Editing a nanobody against a Streptomyces anti-sigma factor antagonist

The target is an anti-sigma factor antagonist from Streptomyces, or possibly one domain of it. All structures and outcomes here come from a prediction model, and real binding may differ.

Target sequence: MTPPANPHARTRSSGRFTVVEVTGEIDLATADLLAEHLDAASRRETPDVLVDLRRVEFFDCSGLRALCRAEERARRGGGRLRLVVEGRAVRRLLVAARLTDRFPPLAEIPGEEPEFEE

Starting nanobody: QVQLQESGGGVVGPGGSLRLACAFSGRTSNIELVAWFRQTPGEERDFVAAIGIEGGDTSYGDFVEGRFTITRDNAKNTVNLQMNFLKPEDTADYYCAAFTIDSDLDADLYWGQGTQVTVSS

Folding the sequences together gives this model.
């Protein structure tokens, strides 16, 4: 059920979490590639999805739409979808759209050692 | 649903200024933020700026480097982009977009038709 990796999204397991790793630029031209992975992850039974946005180079409103649709789907399936976020660009967009209560940001994937050197 | 109309584009010399406006109508109570994007021929749309309609929080693309200011006028249902110190690389079609969330938490994105900005000597 997991889609093959594409230039912008890769899905993996981390313990009980389904992790969708996002890279590159998420915009109008590419948001569907992200949405494909989000759809598959959020349709699982009692999904517990982590969307890892720490390596994303750009993220806009088309990405927010994809996140909202996947979060609604996960919640309807009795689960949840949360974001792993670093840097201020994505956070500022979430604040501007009033989405921080819906998407409480995490600094890292729970239960994993930090893998990024700063 | 939500309709958007850009205005204020034109031709200006390097270092000049322009003020773009985005007027929105329809079900405007669902709009959470309005954003500006730009597109050059043969390129993808780049994020320029966004502003939250209720809270006024802003976000800017890195290339803006403090030269542009996004503002809102909720009484007129408009969002403006003040562009200063324009460079030839700012030449593009500029689009506004409205990000909406309805009472069922469904999200959508609506686009205007664009306004051309040309910076030439």
């Amino acid at each position: 059920m997991t889609p093959p990796a594409n230039p912008h999204a890769r899905t993996r397991s981390s313990g009980r979490f389904t992790v969708v790793e996002v890279t590159g630029e998420i915009d109008l031209a590419t948001a569907d590639l992200l949405a494909e992975h989000l759809d598959a992850a959020s349709r699982r039974e009692t999904p517990d999805v982590l969307v890892d946005l720490r390596r994303v180079e750009f993220f806009d409103c088309s990405g927010l739409r994809a996140l909202c649709r996947a979060e609604e789907r996960a919640r309807r399936g009795g689960g949840r979808l949360r974001l792993v976020v670093e840097g201020r660009a994505v956070r500022r967009l979430l604040v501007a759209a009033r989405l921080t209560d819906r998407f409480p940001p995490l600094a890292e994937i729970p239960g994993e050692e930090p893998e990024f050197e700063e | 649903q939500v309709q958007l109309q850009e205005s204020g584009g034109g031709v200006v010399g390097p270092g000049g200024s322009l003020r773009l406006a985005c007027a929105f109508s329809g079900r405007t109570s669902n709009i959470e933020l309005v954003a500006w994007f730009r597109q050059t021929p043969g390129e993808e749309r780049d994020f320029v700026a966004a502003i939250g309609i209720e809270g006024g929080d802003t976000s800017y693309g890195d290339f803006v480097e403090g030269r542009f200011t996004i503002t809102r006028d909720n009484a007129k249902n408009t969002v403006n982009l003040q562009m200063n110190f324009l460079k030839p690389e700012d030449t593009a079609d500029y689009y506004c977009a409205a990000f909406t969330i309805d009472s069922d938490l469904d999200a959508d994105l609506y686009w205007g038709q664009g306004t051309q900005v040309t910076v030439s000597s």

Numbering runs sequentially along each chain, without an antibody scheme. The binder starts with its CDR3 across a target helix: F99, A107 and L109 cover the stretch from C61 to C68, and D108 forms salt bridges with target R65 and R69. CDR1 and CDR2 meet a second patch, from target V95 to R98, while the framework leans on target L28, F58 and D60. Each trial edits the parent sequence, meaning the best binder up to that point, and is compared with it.

Trial 1. The predicted effect of E32D+L105M is weaker binding. In CDR1, the shorter D32 loses the salt bridge with target R98 and only grazes A96 and A97. In CDR3, M105 keeps the backbone hydrogen bond to target R102 and adds side-chain contact, but binder I101 leaves target L99. The losses seem to outweigh the gain.

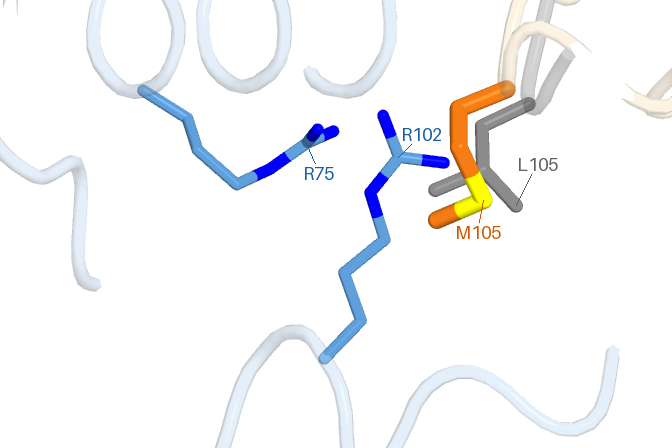
L105M beside target R75 and R102, with the old side chain in gray, the new one in orange and target residues in blue. In every panel, a dashed line is a polar contact in that particular model; a bond that most other predictions lack is treated as absent in the text.

Trial 2. The binder receives L33F+G52S, and the predicted outcome is a steep decline. Where L33 touched target A97, F33 also reaches C61, L64, L93 and A96. S52, in CDR2, settles against target A96 and R98. Yet binder F99 loses target A97 and L99, so the new ring may be competing with it for space. More contact need not mean a better fit.

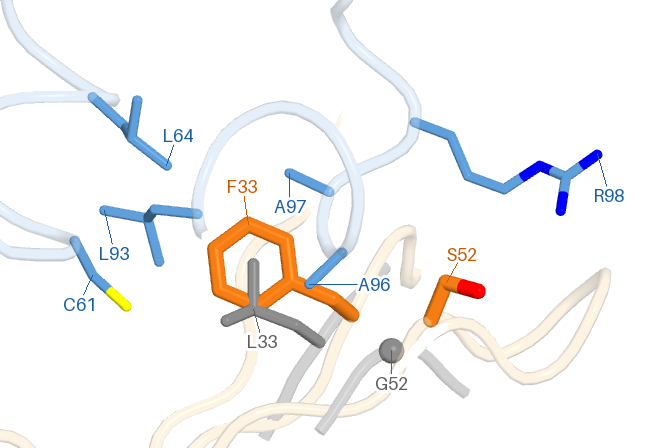
L33F+G52S with target C61, L64, L93, A96, A97 and R98.

Trial 3. The E32D+L105T variant is predicted to perform far worse than the parent sequence. D32 again gives up target R98, and T105 has no lasting contact, forfeiting the hydrogen bond to target R102. Only position 105 differs from trial 1, so threonine appears less suitable here than methionine, perhaps because its short, branched side chain shifts the backbone.

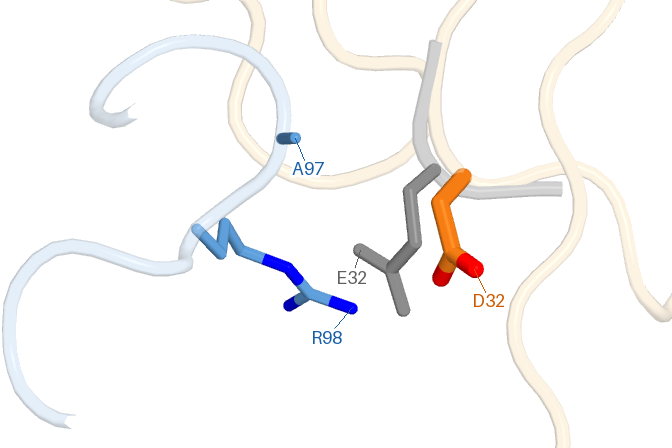
E32D with target A97 and R98.

Trial 4. With D108N+L109Y, the binder may well bind much less avidly in the model. Neutral N108 trades salt bridges with target R65 and R69 for a hydrogen bond to R69, while Y109 keeps target S62 and R65 but loses C61. Removing an acid that faces arginines is plausibly costly, though either CDR3 edit could be responsible.

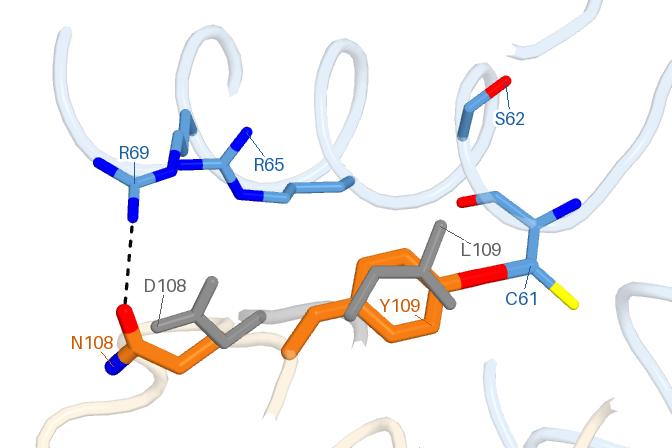
D108N+L109Y with target C61, S62, R65 and R69.

Trial 5. With L33F+A35I in place, the binder is expected to underperform the parent sequence by a wide margin. The model cannot place it reliably, so there are no new contacts to read. L33 lay against target A97 and A35 skimmed C61; enlarging both CDR1 residues at once may crowd the interface.

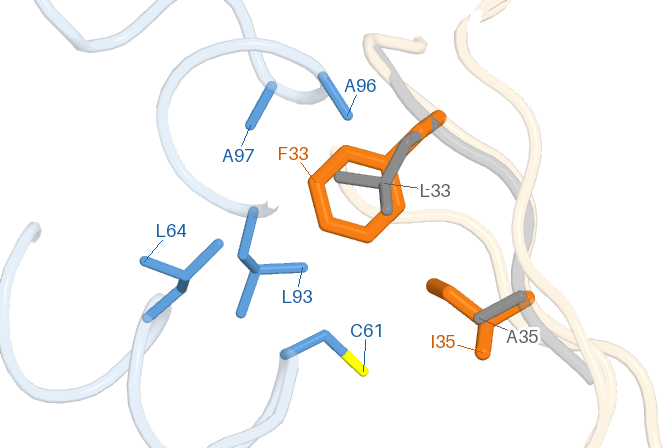
L33F+A35I with target C61, L64, L93, A96 and A97.

Trial 6. What E32D+A35P+L109F produces is much weaker predicted binding. P35 gains contact with target C61, but D32 again lacks the bridge to R98, and F109 holds C61 while losing S62 and R65. Proline also removes a backbone hydrogen-bond donor and could strain the nanobody. The three effects cannot be separated.

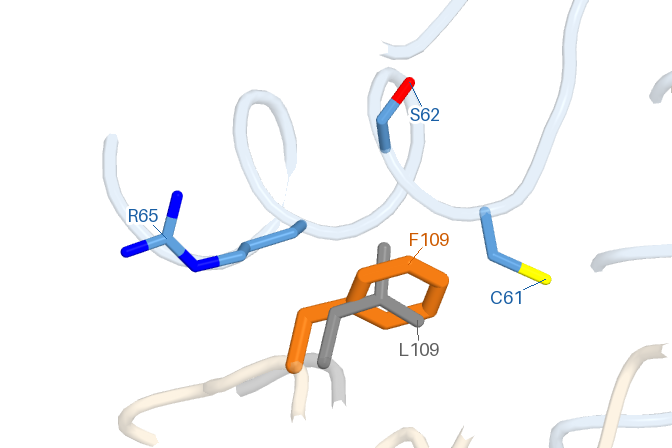
L109F with target C61, S62 and R65.

Trial 7. The predicted effect of E32R+G52S is stronger binding. R32 gives up the salt bridge but hydrogen-bonds to the backbone of target A97 and R98, where a helix ends and carbonyls tend to be available. Binder E54 takes over the pairing with R98, and S52 rests on target A96, although contacts with target D60 and V95 lapse, as does that of binder F99 with A97. Set beside the aspartate variants, this suggests that reach matters more than negative charge at position 32. Both edits enter the parent sequence.

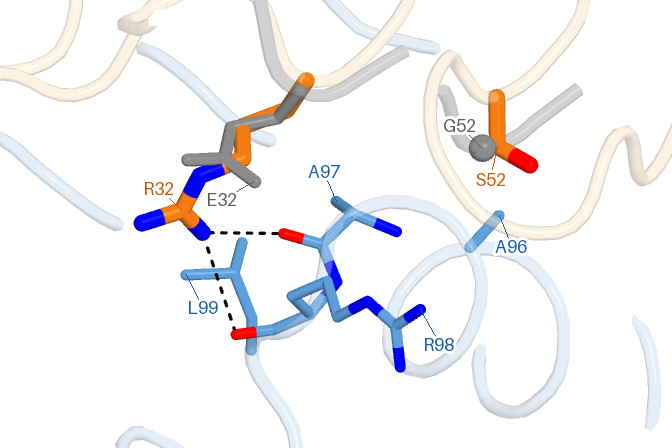
E32R+G52S with target A96, A97, R98 and L99.

Trial 8. The next change is D57E+I101L+L109Q, and the computed outcome is a sharp decline. No dependable complex emerges. In the parent sequence, I101 and L109 supply nonpolar contact with target L99 and the C61 helix, while D57 only brushes A96. A polar glutamine could weaken that contact, but the cause remains open.

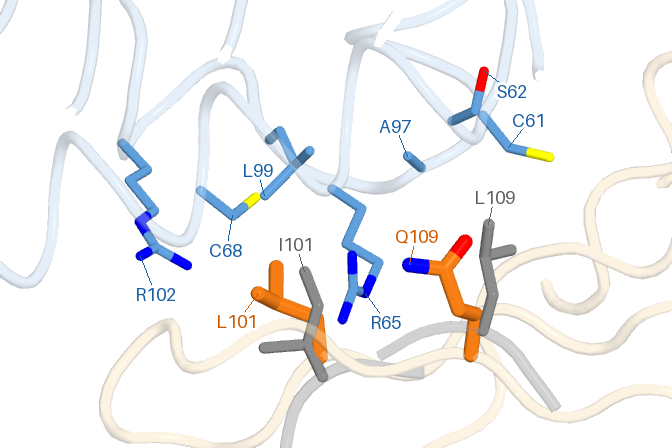
I101L+L109Q, overlaid on the parent sequence's pose, with target C61, S62, R65, C68, A97, L99 and R102.

Trial 9. The A35I+D57E variant is predicted to perform better than the parent sequence. I35 makes real contact with target C61, which alanine hardly reached. In CDR2, the longer E57 lies against target A96 and forms a salt bridge with R98. These gains apparently offset losses elsewhere, including the bridge from binder D108 to target R65. Both edits are carried forward, although each appeared earlier in a losing combination.

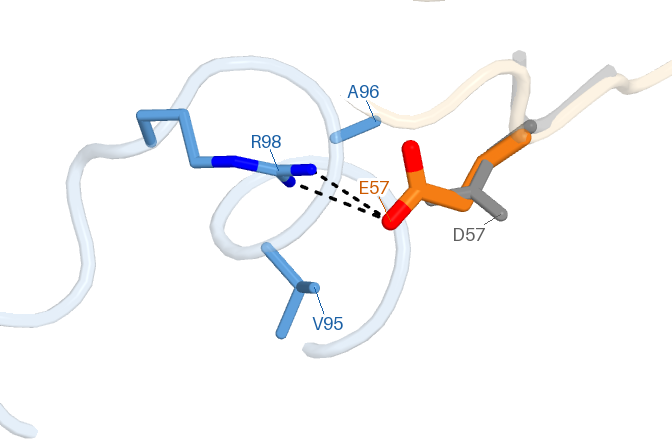
D57E with target V95, A96 and R98.

Trial 10. With I35P+S52R+L105I, the model suggests the binder may well bind far less avidly, and it finds no convincing placement. The edits disturb contacts with target C61, A96 and R102 together. A large, positive R52 near target R98 is one suspect; proline at 35 and a β-branched residue at 105 are others.

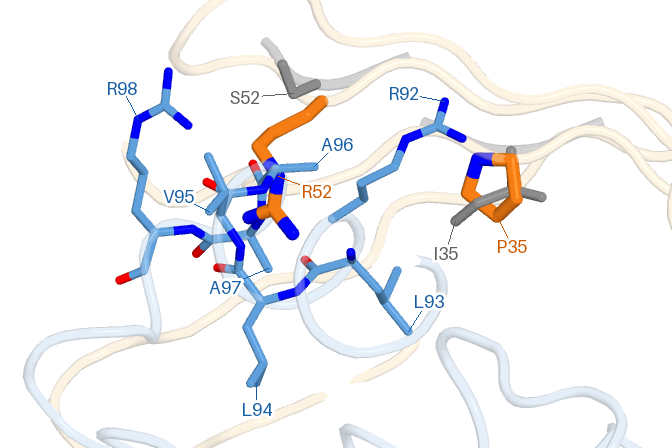
I35P+S52R, overlaid on the parent sequence's pose, with the target stretch from R92 to R98.

Trial 11. With I35V+I53A+D106Y in place, the binder is expected to outperform the parent sequence. In CDR3, D106 sat near the like charge of target E72; Y106 removes that pairing, and both lies against and hydrogen-bonds to target R69. V35 still touches target C61, and position 53 stays off the interface. Binder E57 switches its salt bridge from target R98 to R92, while binder R32 comes close to the positive R98. The tyrosine offers the clearest explanation, but it is not tested alone. All three edits are kept.

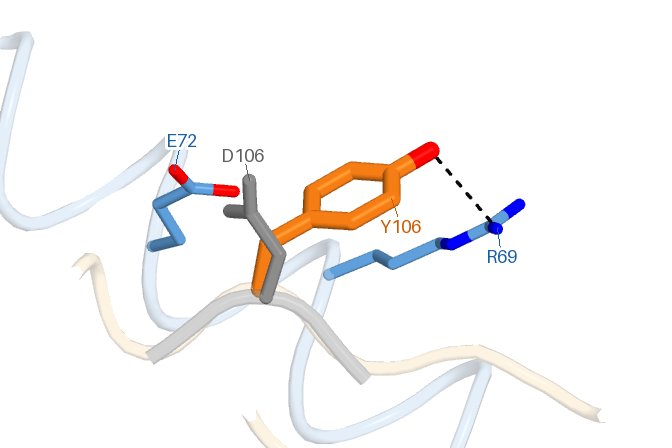
D106Y with target R69 and E72.

Trial 12. What L33M+F99L produces is far weaker computed binding. M33 adds target L93 to its contacts with A96 and A97, and L99 in the binder touches the same target C61, L64 and R65 as F99 did. The contacts do not explain the drop, though leucine may fill the space less fully than a ring.

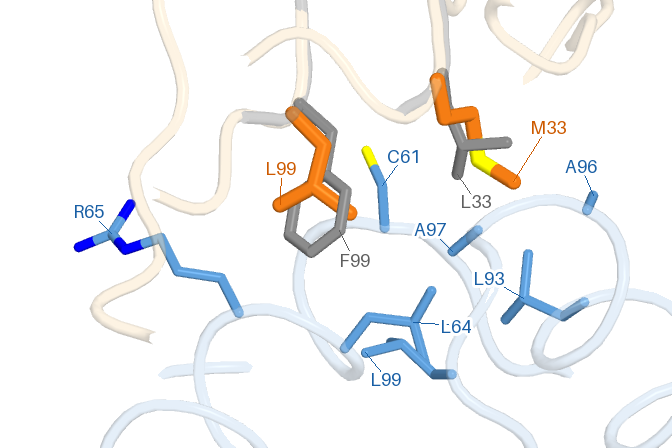
L33M+F99L with target C61, L64, R65, L93, A96, A97 and L99.

Trial 13. V35A+Y106D restores two starting residues, and its predicted effect is much weaker binding. A35 falls short of target C61, and D106 loses R69 and faces the negative E72 again. Binder E57 also loses its bridge to target R92. This supports the value of V35, Y106 or both.

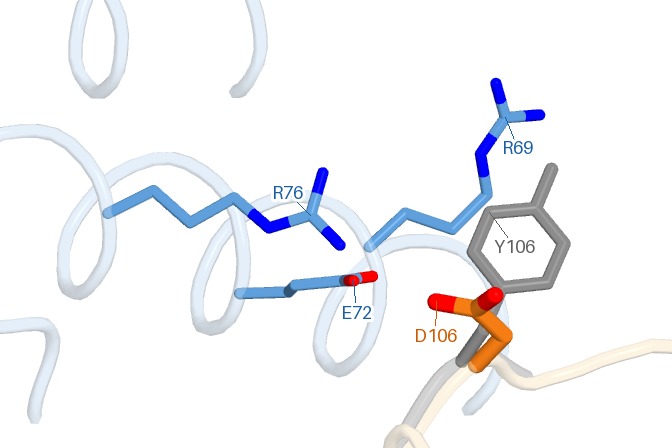
Y106D with target R69, E72 and R76.

Trial 14. The binder is given E57M+F99W, and the predicted outcome is a large decline. Its position on the target becomes uncertain. Methionine cannot form the salt bridge that E57 made with target R92, and tryptophan may be too large for the spot F99 occupies against target C61, L64 and R65.

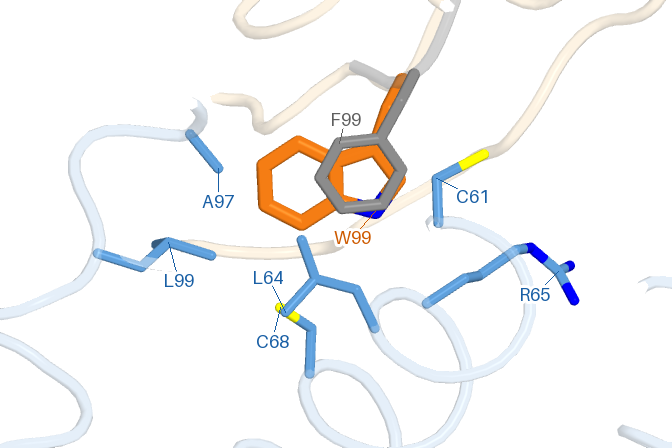
F99W with target C61, L64, R65, C68, A97 and L99.

Trial 15. The T58K+I101L variant is predicted to perform far worse than the parent sequence. In CDR2, K58 loses the backbone hydrogen bond that T58 made to target R92, possibly through charge repulsion. L101 keeps target L99 and adds C68. The visible loss is at 58, but I101L was also present in trial 8 and cannot be cleared.

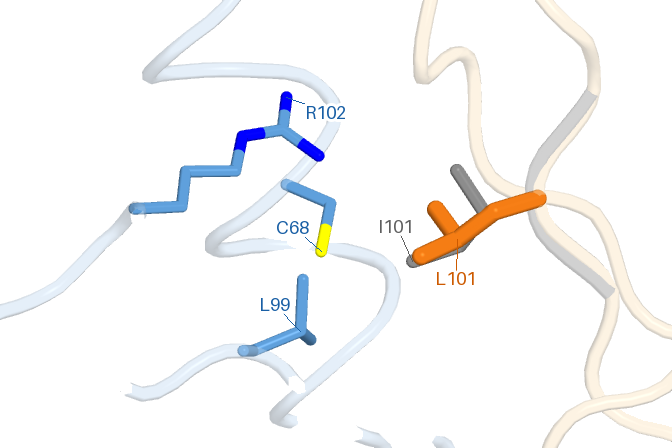
I101L with target C68, L99 and R102.

Trial 16. With S52D+T58D+L105Y, the binder may well bind less avidly, according to the model. D52 still touches target A96, and Y105 preserves both the hydrogen bond and the side-chain contact with target R102. D58, however, drops the backbone bond to target R92 and scarcely reaches it. Since an acid and a base both lose this bond, local geometry may matter more than charge.

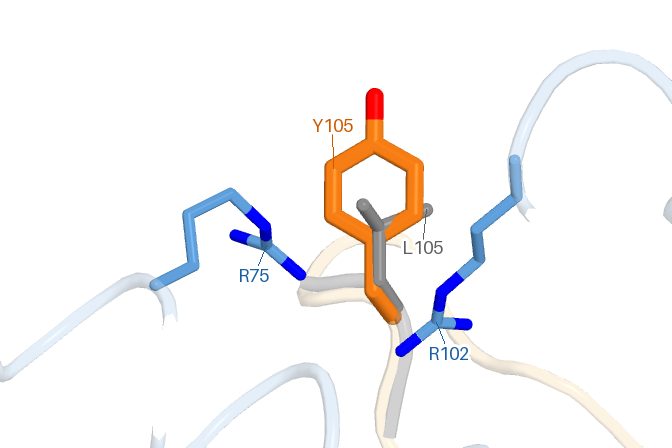
L105Y with target R75 and R102.

The best design overall is the one from trial 11, carrying E32R+A35V+G52S+I53A+D57E+D106Y. It is predicted to bind far better than the start, with a confidently modelled interface.

Final nanobody: QVQLQESGGGVVGPGGSLRLACAFSGRTSNIRLVVWFRQTPGEERDFVAAISAEGGETSYGDFVEGRFTITRDNAKNTVNLQMNFLKPEDTADYYCAAFTIDSDLYADLYWGQGTQVTVSS

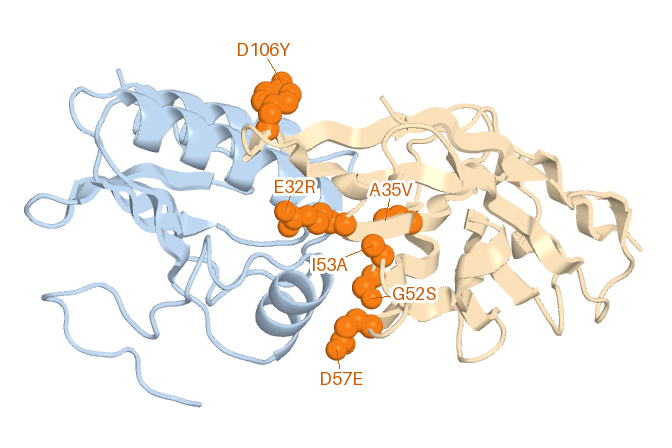
The whole final complex, with the target in pale blue, the binder in pale orange and the side chains that differ from the start as orange spheres.

What does this target want from a binder? The predictions favor a closely fitted nonpolar center: binder V35, F99 and L109 around target C61, with L33 on target A96 and A97 and I101 on target L99. Valine or isoleucine suits position 35, and framework F37, R45, F47 and W111 add support around target L28 and F58.

Around that center, the predictions favor partners for the target's arginines: acids at binder 54, 57 and 108 for R98, R92 and R69, tyrosine at 106 for R69, and T58 and L105 holding backbone bonds to R92 and R102. They also favor a long hydrogen-bond donor at binder 32 and a small serine at 52.

They disfavor aspartate at binder 32 or 106, proline at 35, charge at 58, and the replacements tried for L33, F99, I101, L105 and L109. Every edit was tested alongside others, so these preferences are firmer for the combinations than for any single residue.